Q: The target is a DUF600 family protein from Salinimonas sediminis.

Target sequence: MNTMEKQIEILNKLANIMIESYNYKYHKLVCNFELDLEDESVGQEFYSVYDGRRSNLLLDDPDWIVSDLIFDLQNEMYLHTGGRWNAFTLTILQNGESSTDFKYG

Starting binder: GKSLEIEVVIVVTKGEHVVIVVVKVKVEEVTEESLEIAEAVLEHLREMAERKVEKGESVIIVVEVTIGKDLSIRITQFKNN

Co-folded model of the target and the binder:
Amino acid sequence: MNTMEKQIEILNKLANIMIESYNYKYHKLVCNFELDLEDESVGQEFYSVYDGRRSNLLLDDPDWIVSDLIFDLQNEMYLHTGGRWNAFTLTILQNGESSTDFKYG
Amino acid sequence: GKSLEIEVVIVVTKGEHVVIVVVKVKVEEVTEESLEIAEAVLEHLREMAERKVEKGESVIIVVEVTIGKDLSIRITQFKNN
């Protein structure tokens, strides 16, 4: 078990939560995460896009694990890269491809 | 339009375990739709708190919900309280 394998596992869990949270057609699903280490808080904004229209909704997170996953992901990436991001966007396309975008500072 | 800011405290107990969810809701424009969204969010958070206490955790969770053109939440968990 290494940091790369943990990062992939966390990303897959987040993606699955996003997919299972939305039961309608989409061209893409997007979740913006904003992490504040001092407050130990995570902001979440989840939406779908279909034909250029956004639909905002909550992630279906009945175990309250998304915040823990975000903190764990940031820590695993810190151990791997030495950097700490404070914002992260996860995008899932209708064809199953996903992309990540991390913002530092 | 009118705005609304409220605080709701959800307390769920099981045995010696307590989950407290303090929900701060800001509705930027009060409409029938935005109030329905607020109610759905509060029901969802209560269900999540019930699940958390069933797992034997005691925690205080602060959720800040902003309902406007977009829906955003911010979650802070204070474990071992």

A: All structures and binding effects here are inferred by computation, not observed.

Q: The first step is L45->I in the binder's helix + D70->E in a loop + R74->Y in strand 4. The start has no reliable pose to assign contacts from. Is the variant predicted to be affinity-enhancing, affinity-reducing or neutral?

A: Strongly affinity-enhancing, so it becomes the baseline. I45 packs against target W64, Y74 lies on target E45, and E70 grazes target N56. Branched and aromatic side chains may fit these surfaces well, but no mutation can be credited alone.

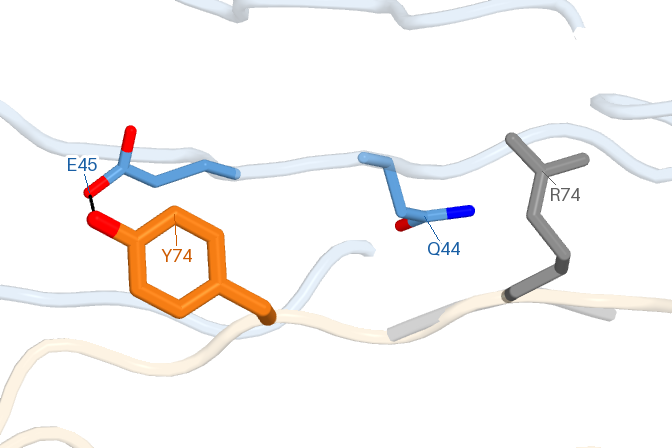
R74->Y near target Q44 and E45, with the old binder overlaid on the new pose: old side chain gray, new orange, target blue. Here and below, any dashes link polar atoms that lie close in one sampled model; a bond that most other predictions lack is treated as absent in the text.

Q: In the helix, R51 forms a salt bridge with target D60 and touches P62. In strand 4, Q77 pairs backbones with target V42 and hydrogen-bonds to S67. Does R51->Q + Q77->E compromise predicted recognition?

A: Yes, severely, and the baseline stays. No dependable pose remains. Removing a positive charge and adding a negative one probably suits this acidic surface poorly.

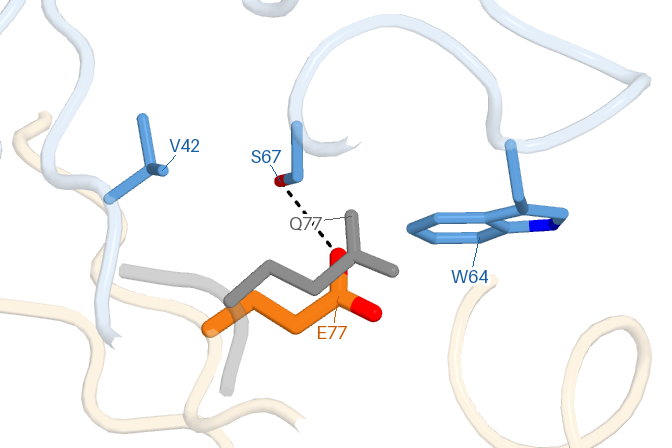
Q77->E beside target V42, W64 and S67.

Q: Helix residue K52 touches target D63 and W64, hydrogen-bonding to the D63 backbone. Strand residues Y74 and T76 rest on target E45 and G43. After K52->R + Y74->S + T76->Y, does the modelled binder attach better?

A: No, far less well, with no settled placement. Arginine preserves the charge, but serine gives up the ring's packing, and a tyrosine may crowd G43.

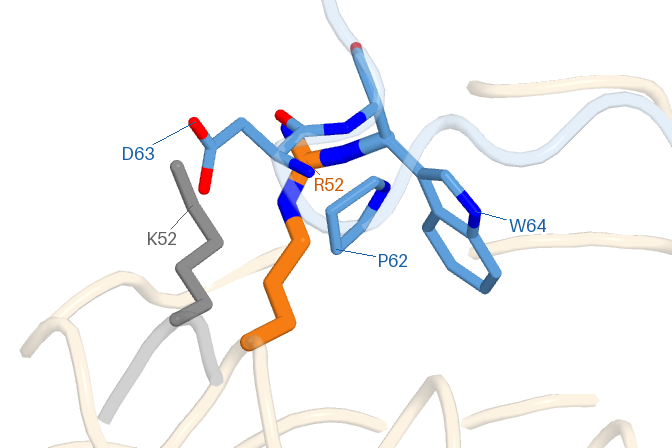
K52->R beside target P62, D63 and W64.

Q: Tell me if R51->D + K52->M, changing the binder's contacts with target D60 and D63, compromises computed binding.

A: Yes, heavily, and the pose becomes uncertain. Two positive charges vanish and a negative one arrives, which probably repels the target's aspartate-rich loop.

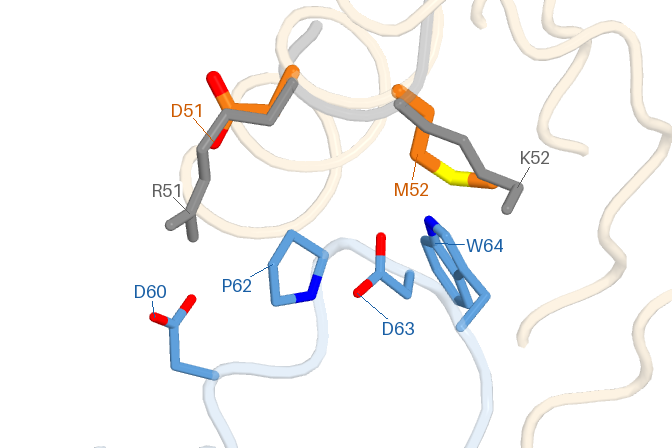
K52->M + R51->D, overlaid on the earlier pose, near target D60, P62, D63 and W64.

Q: Binder V41 and I73 both pack on target L58, I73 also on N56, and F78 on S41. Does V41->T + I73->T + F78->M enhance predicted binding?

A: No, it greatly reduces it. All three replacements only skim the target. Binder H44 shifts its hydrogen bond from the target's L59 backbone to D60, and binder I75 reaches L58. Polar threonines are probably poorer partners for that leucine.

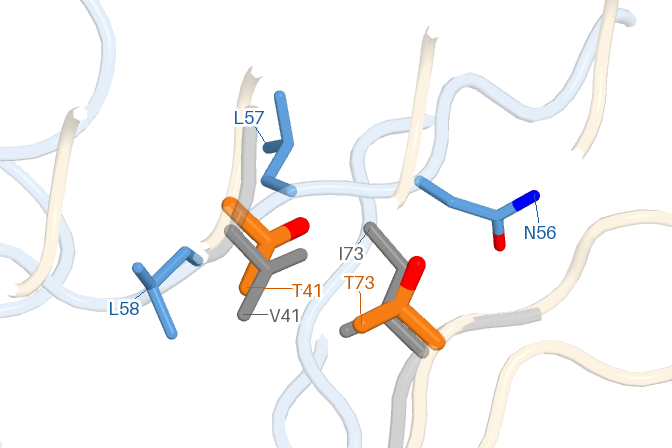
I73->T + V41->T around target N56, L57 and L58.

Q: Binder L71 makes a backbone hydrogen bond to target N56, and Y74 packs on target E45. How is L71->I + Y74->F classified by prediction?

A: Strongly affinity-reducing, without a trustworthy pose. Both mutations are conservative, and the contacts don't explain the loss.

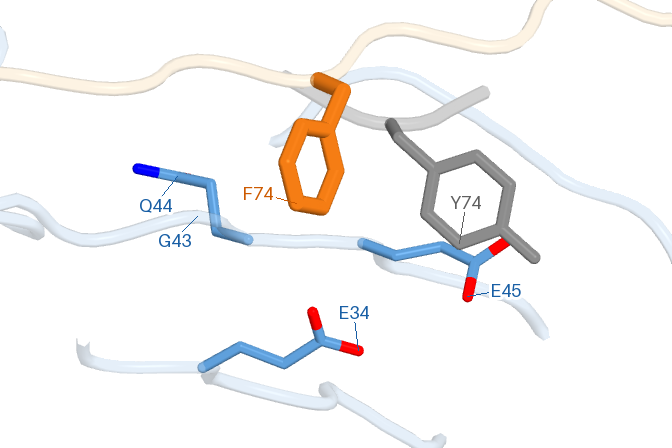
Y74->F beside target E34, G43, Q44 and E45.

Q: Binder I75 and Q77 pair backbones with target Q44 and V42. Does I75->V + Q77->W compromise modelled recognition?

A: Yes, badly, leaving no clear binding mode. Tryptophan may be too bulky beside the paired strands, and it cannot reproduce glutamine's amide contact with target S67.

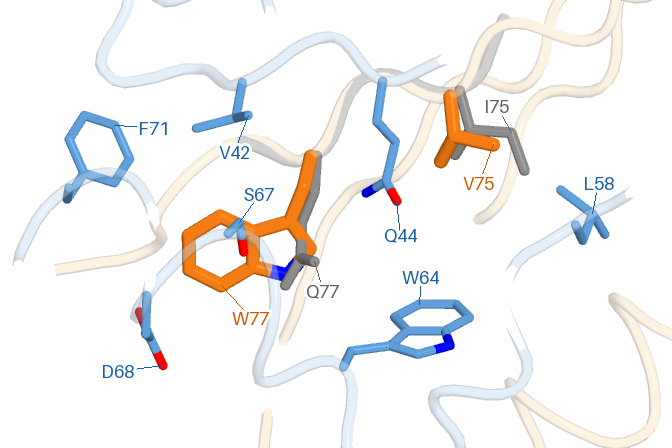
Q77->W + I75->V among target V42, Q44, L58, W64, S67, D68 and F71.

Q: With K52->V + L71->W, where the old residues hydrogen-bond to target D63 and N56, is the binder expected to attach better?

A: No, much less well, and its position is unresolved. Valine lacks lysine's reach and charge, though the bulky tryptophan could also be responsible.

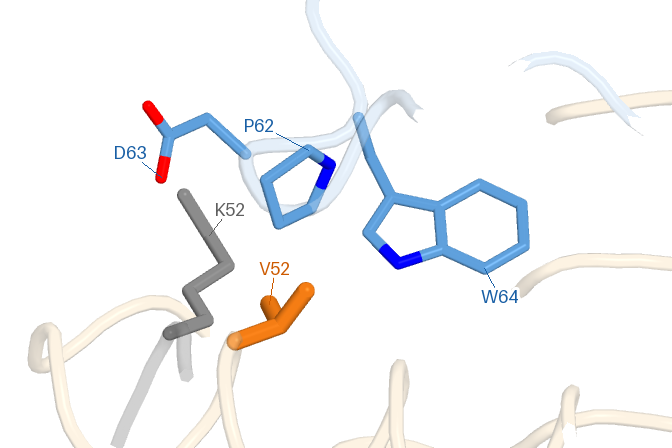
K52->V beside target P62, D63 and W64.

Q: Helix residue S34 has no steady target contact, while Y74 covers target E45. Tell me if S34->A + Y74->K compromises predicted binding.

A: Yes, greatly, and no convincing pose emerges. Lysine might seem a match for glutamate, but the ring's packing may matter more here than charge.

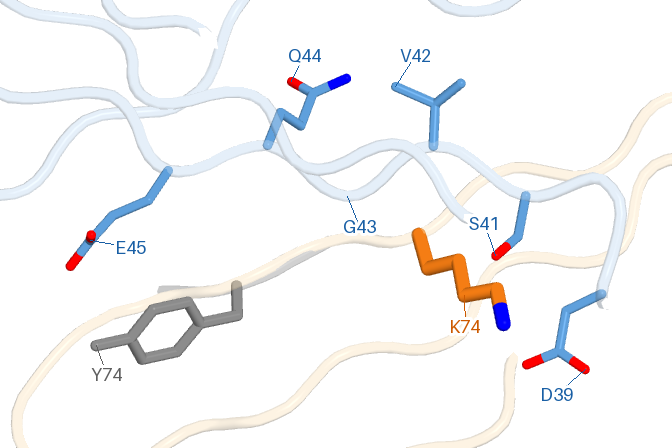
Y74->K, overlaid on the earlier pose, near target D39 and S41 through E45.

Q: Binder R51 bridges to target D60, L71 bonds to N56, and I73 packs on N56 and L58. Does R51->N + L71->D + I73->Q enhance computed binding?

A: No, it reduces it. N51 keeps target P62 but loses the salt bridge, and D71 barely reaches N56. Q73 hydrogen-bonds to the N56 backbone and packs on L57 and L58. Binder M48 and E70 gain hydrogen bonds too, apparently not enough to compensate.

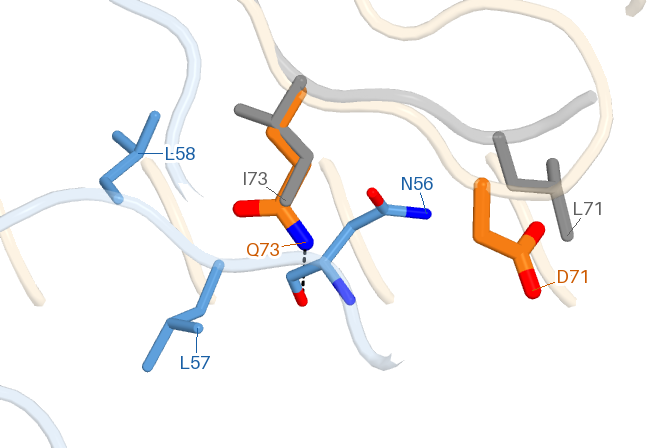
I73->Q + L71->D near target N56, L57 and L58.

Q: Helix residue H44 packs on target L58 and hydrogen-bonds to the L59 backbone. I61, in strand 3, touches target W64, and L71 bonds to N56. What is the predicted class of H44->V + I61->P + L71->M?

A: Strongly affinity-reducing. The L58, W64 and N56 contacts survive, but valine cannot make histidine's hydrogen bond, and binder T76 leaves target G43. Proline, lacking a backbone NH, may also disturb the binder's sheet.

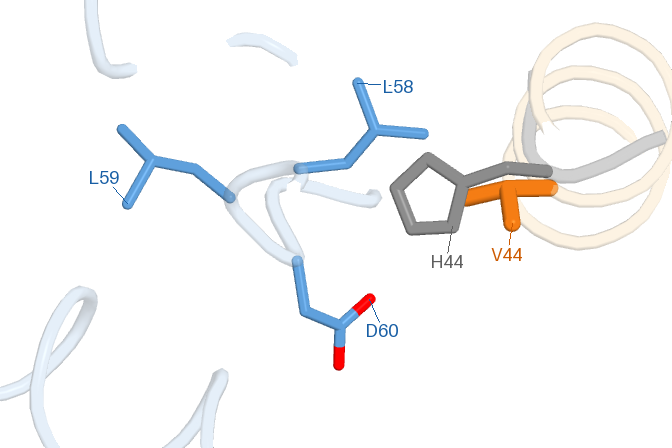
H44->V beside target L58, L59 and D60.

Q: Does I61->F + I75->V, at the binder's contacts with target W64 and Q44, compromise predicted recognition?

A: Yes, severely, with no reliable pose. Phenylalanine may crowd W64. However, both variants carrying V75 lose their pose, so that small trim may contribute.

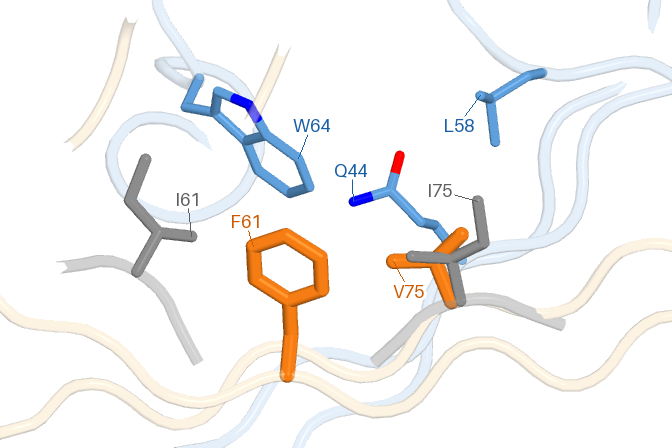
I75->V + I61->F near target Q44, L58 and W64.

Q: Binder Y74 rests on target E45, and Q77 bonds to V42 and S67. After Y74->F + Q77->N, does the modelled binder attach better?

A: Yes, it attaches better and becomes the baseline. F74 spreads across target E34, G43, Q44 and E45. The shorter N77 keeps the V42 pairing and hydrogen-bonds to W64 instead of S67. These gains seem to outweigh binder E57 nearing the like-charged target D63, and some lost packing by binder K52 and V63. F74 fared badly alongside I71, so its effect may depend on the accompanying mutation.

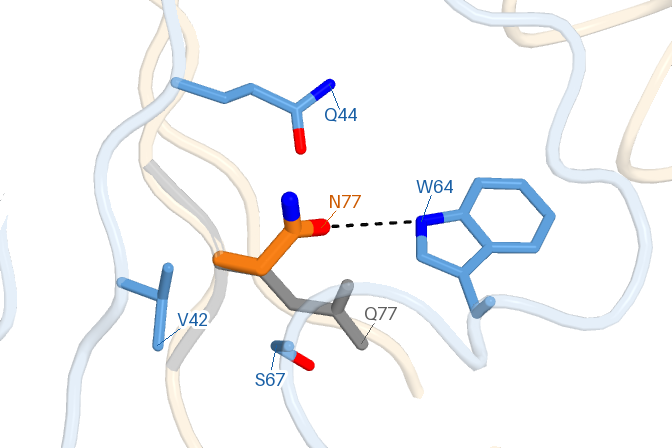
Q77->N beside target V42, Q44, W64 and S67.

Q: Binder L71, N77 and the terminal N81 hydrogen-bond to target N56, W64 and E40, respectively. Tell me if L71->Q + N77->L + N81->E compromises predicted binding.

A: Yes, so the baseline stays. Q71 and L77 keep their backbone bonds, but L77 merely packs on W64 and S67, and E81 loses steady contact. Two lost hydrogen bonds, and possibly repulsion from E40, may explain it.

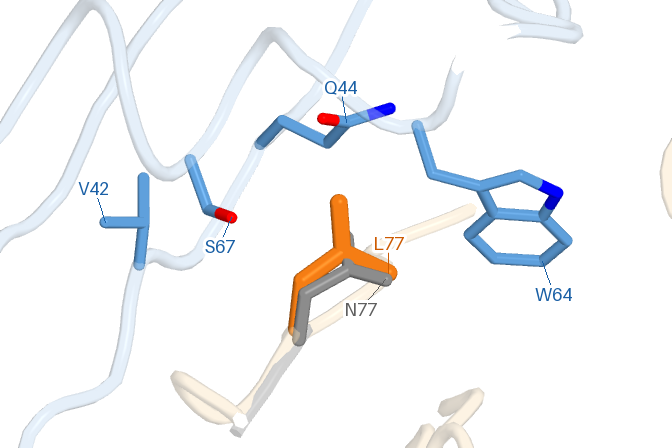
N77->L beside target V42, Q44, W64 and S67.

Q: Helix residues R51 and K55 form salt bridges with target D60 and D63. Does R51->W + K55->F enhance computed binding?

A: No, it sharply reduces it, and the placement becomes doubtful. Aromatic bulk is probably no substitute for charge pairing on this loop.

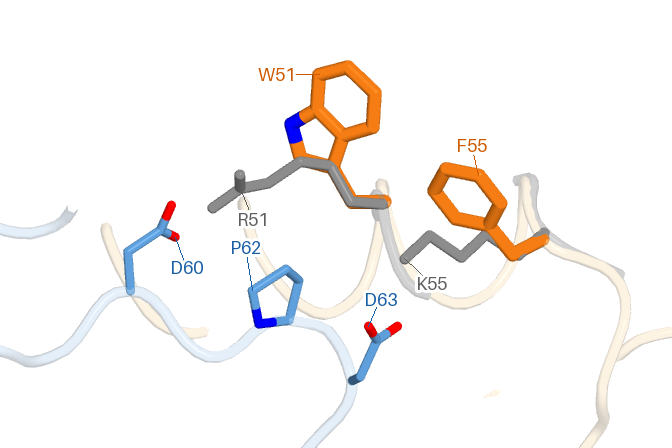
R51->W + K55->F, overlaid on the earlier pose, near target D60, P62 and D63.

Q: Binder A40 grazes target L58, V62 has no steady contact, and F74 lies across the target's sheet. How is A40->E + V62->E + F74->K classified by prediction?

A: Affinity-reducing. Neither new glutamate engages the target steadily. K74 gains a salt bridge with target E34 but loses the ring's broad packing, apparently a poor trade. The added acids may also contribute.

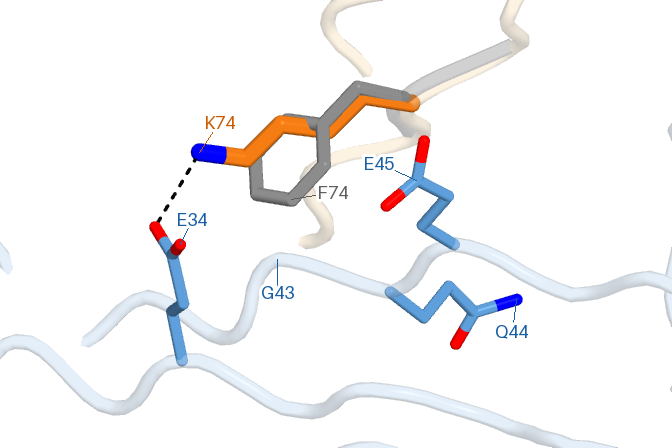
F74->K beside target E34, G43, Q44 and E45.

Q: Which design is best overall?

A: The one carrying L45->I + D70->E + R74->F + Q77->N, with a confident modelled interface and far better predicted binding than the start.

Final binder: GKSLEIEVVIVVTKGEHVVIVVVKVKVEEVTEESLEIAEAVLEHIREMAERKVEKGESVIIVVEVTIGKELSIFITNFKNN

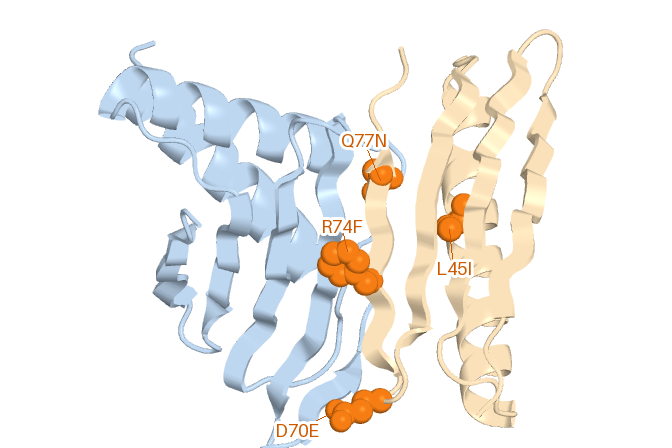
The final complex, target pale blue and binder pale orange, with side chains that differ from the start as orange spheres.

Q: What does this target want from a binder?

A: The predictions favor a strand that pairs through binder I75, N77 and K79 with the backbone of target Q44, V42 and E40. On that strand, they favor an aromatic ring at 74 and a short amide at 77 that reaches target W64.

They also favor nonpolar packing, with binder V41 and I73 on target L58, and I45, M48 and I61 around target W64. Binder H44 and N81 add hydrogen bonds, while positive R51, K52 and K55 meet the acidic loop from target D60 to D63.

Because mutations came in groups, each preference is an inference. The predictions argue against removing those positive charges, adding acids near the interface, putting polar residues against L58, replacing the ring at 74, or forcing large aromatics into binder positions 61, 76 and 77.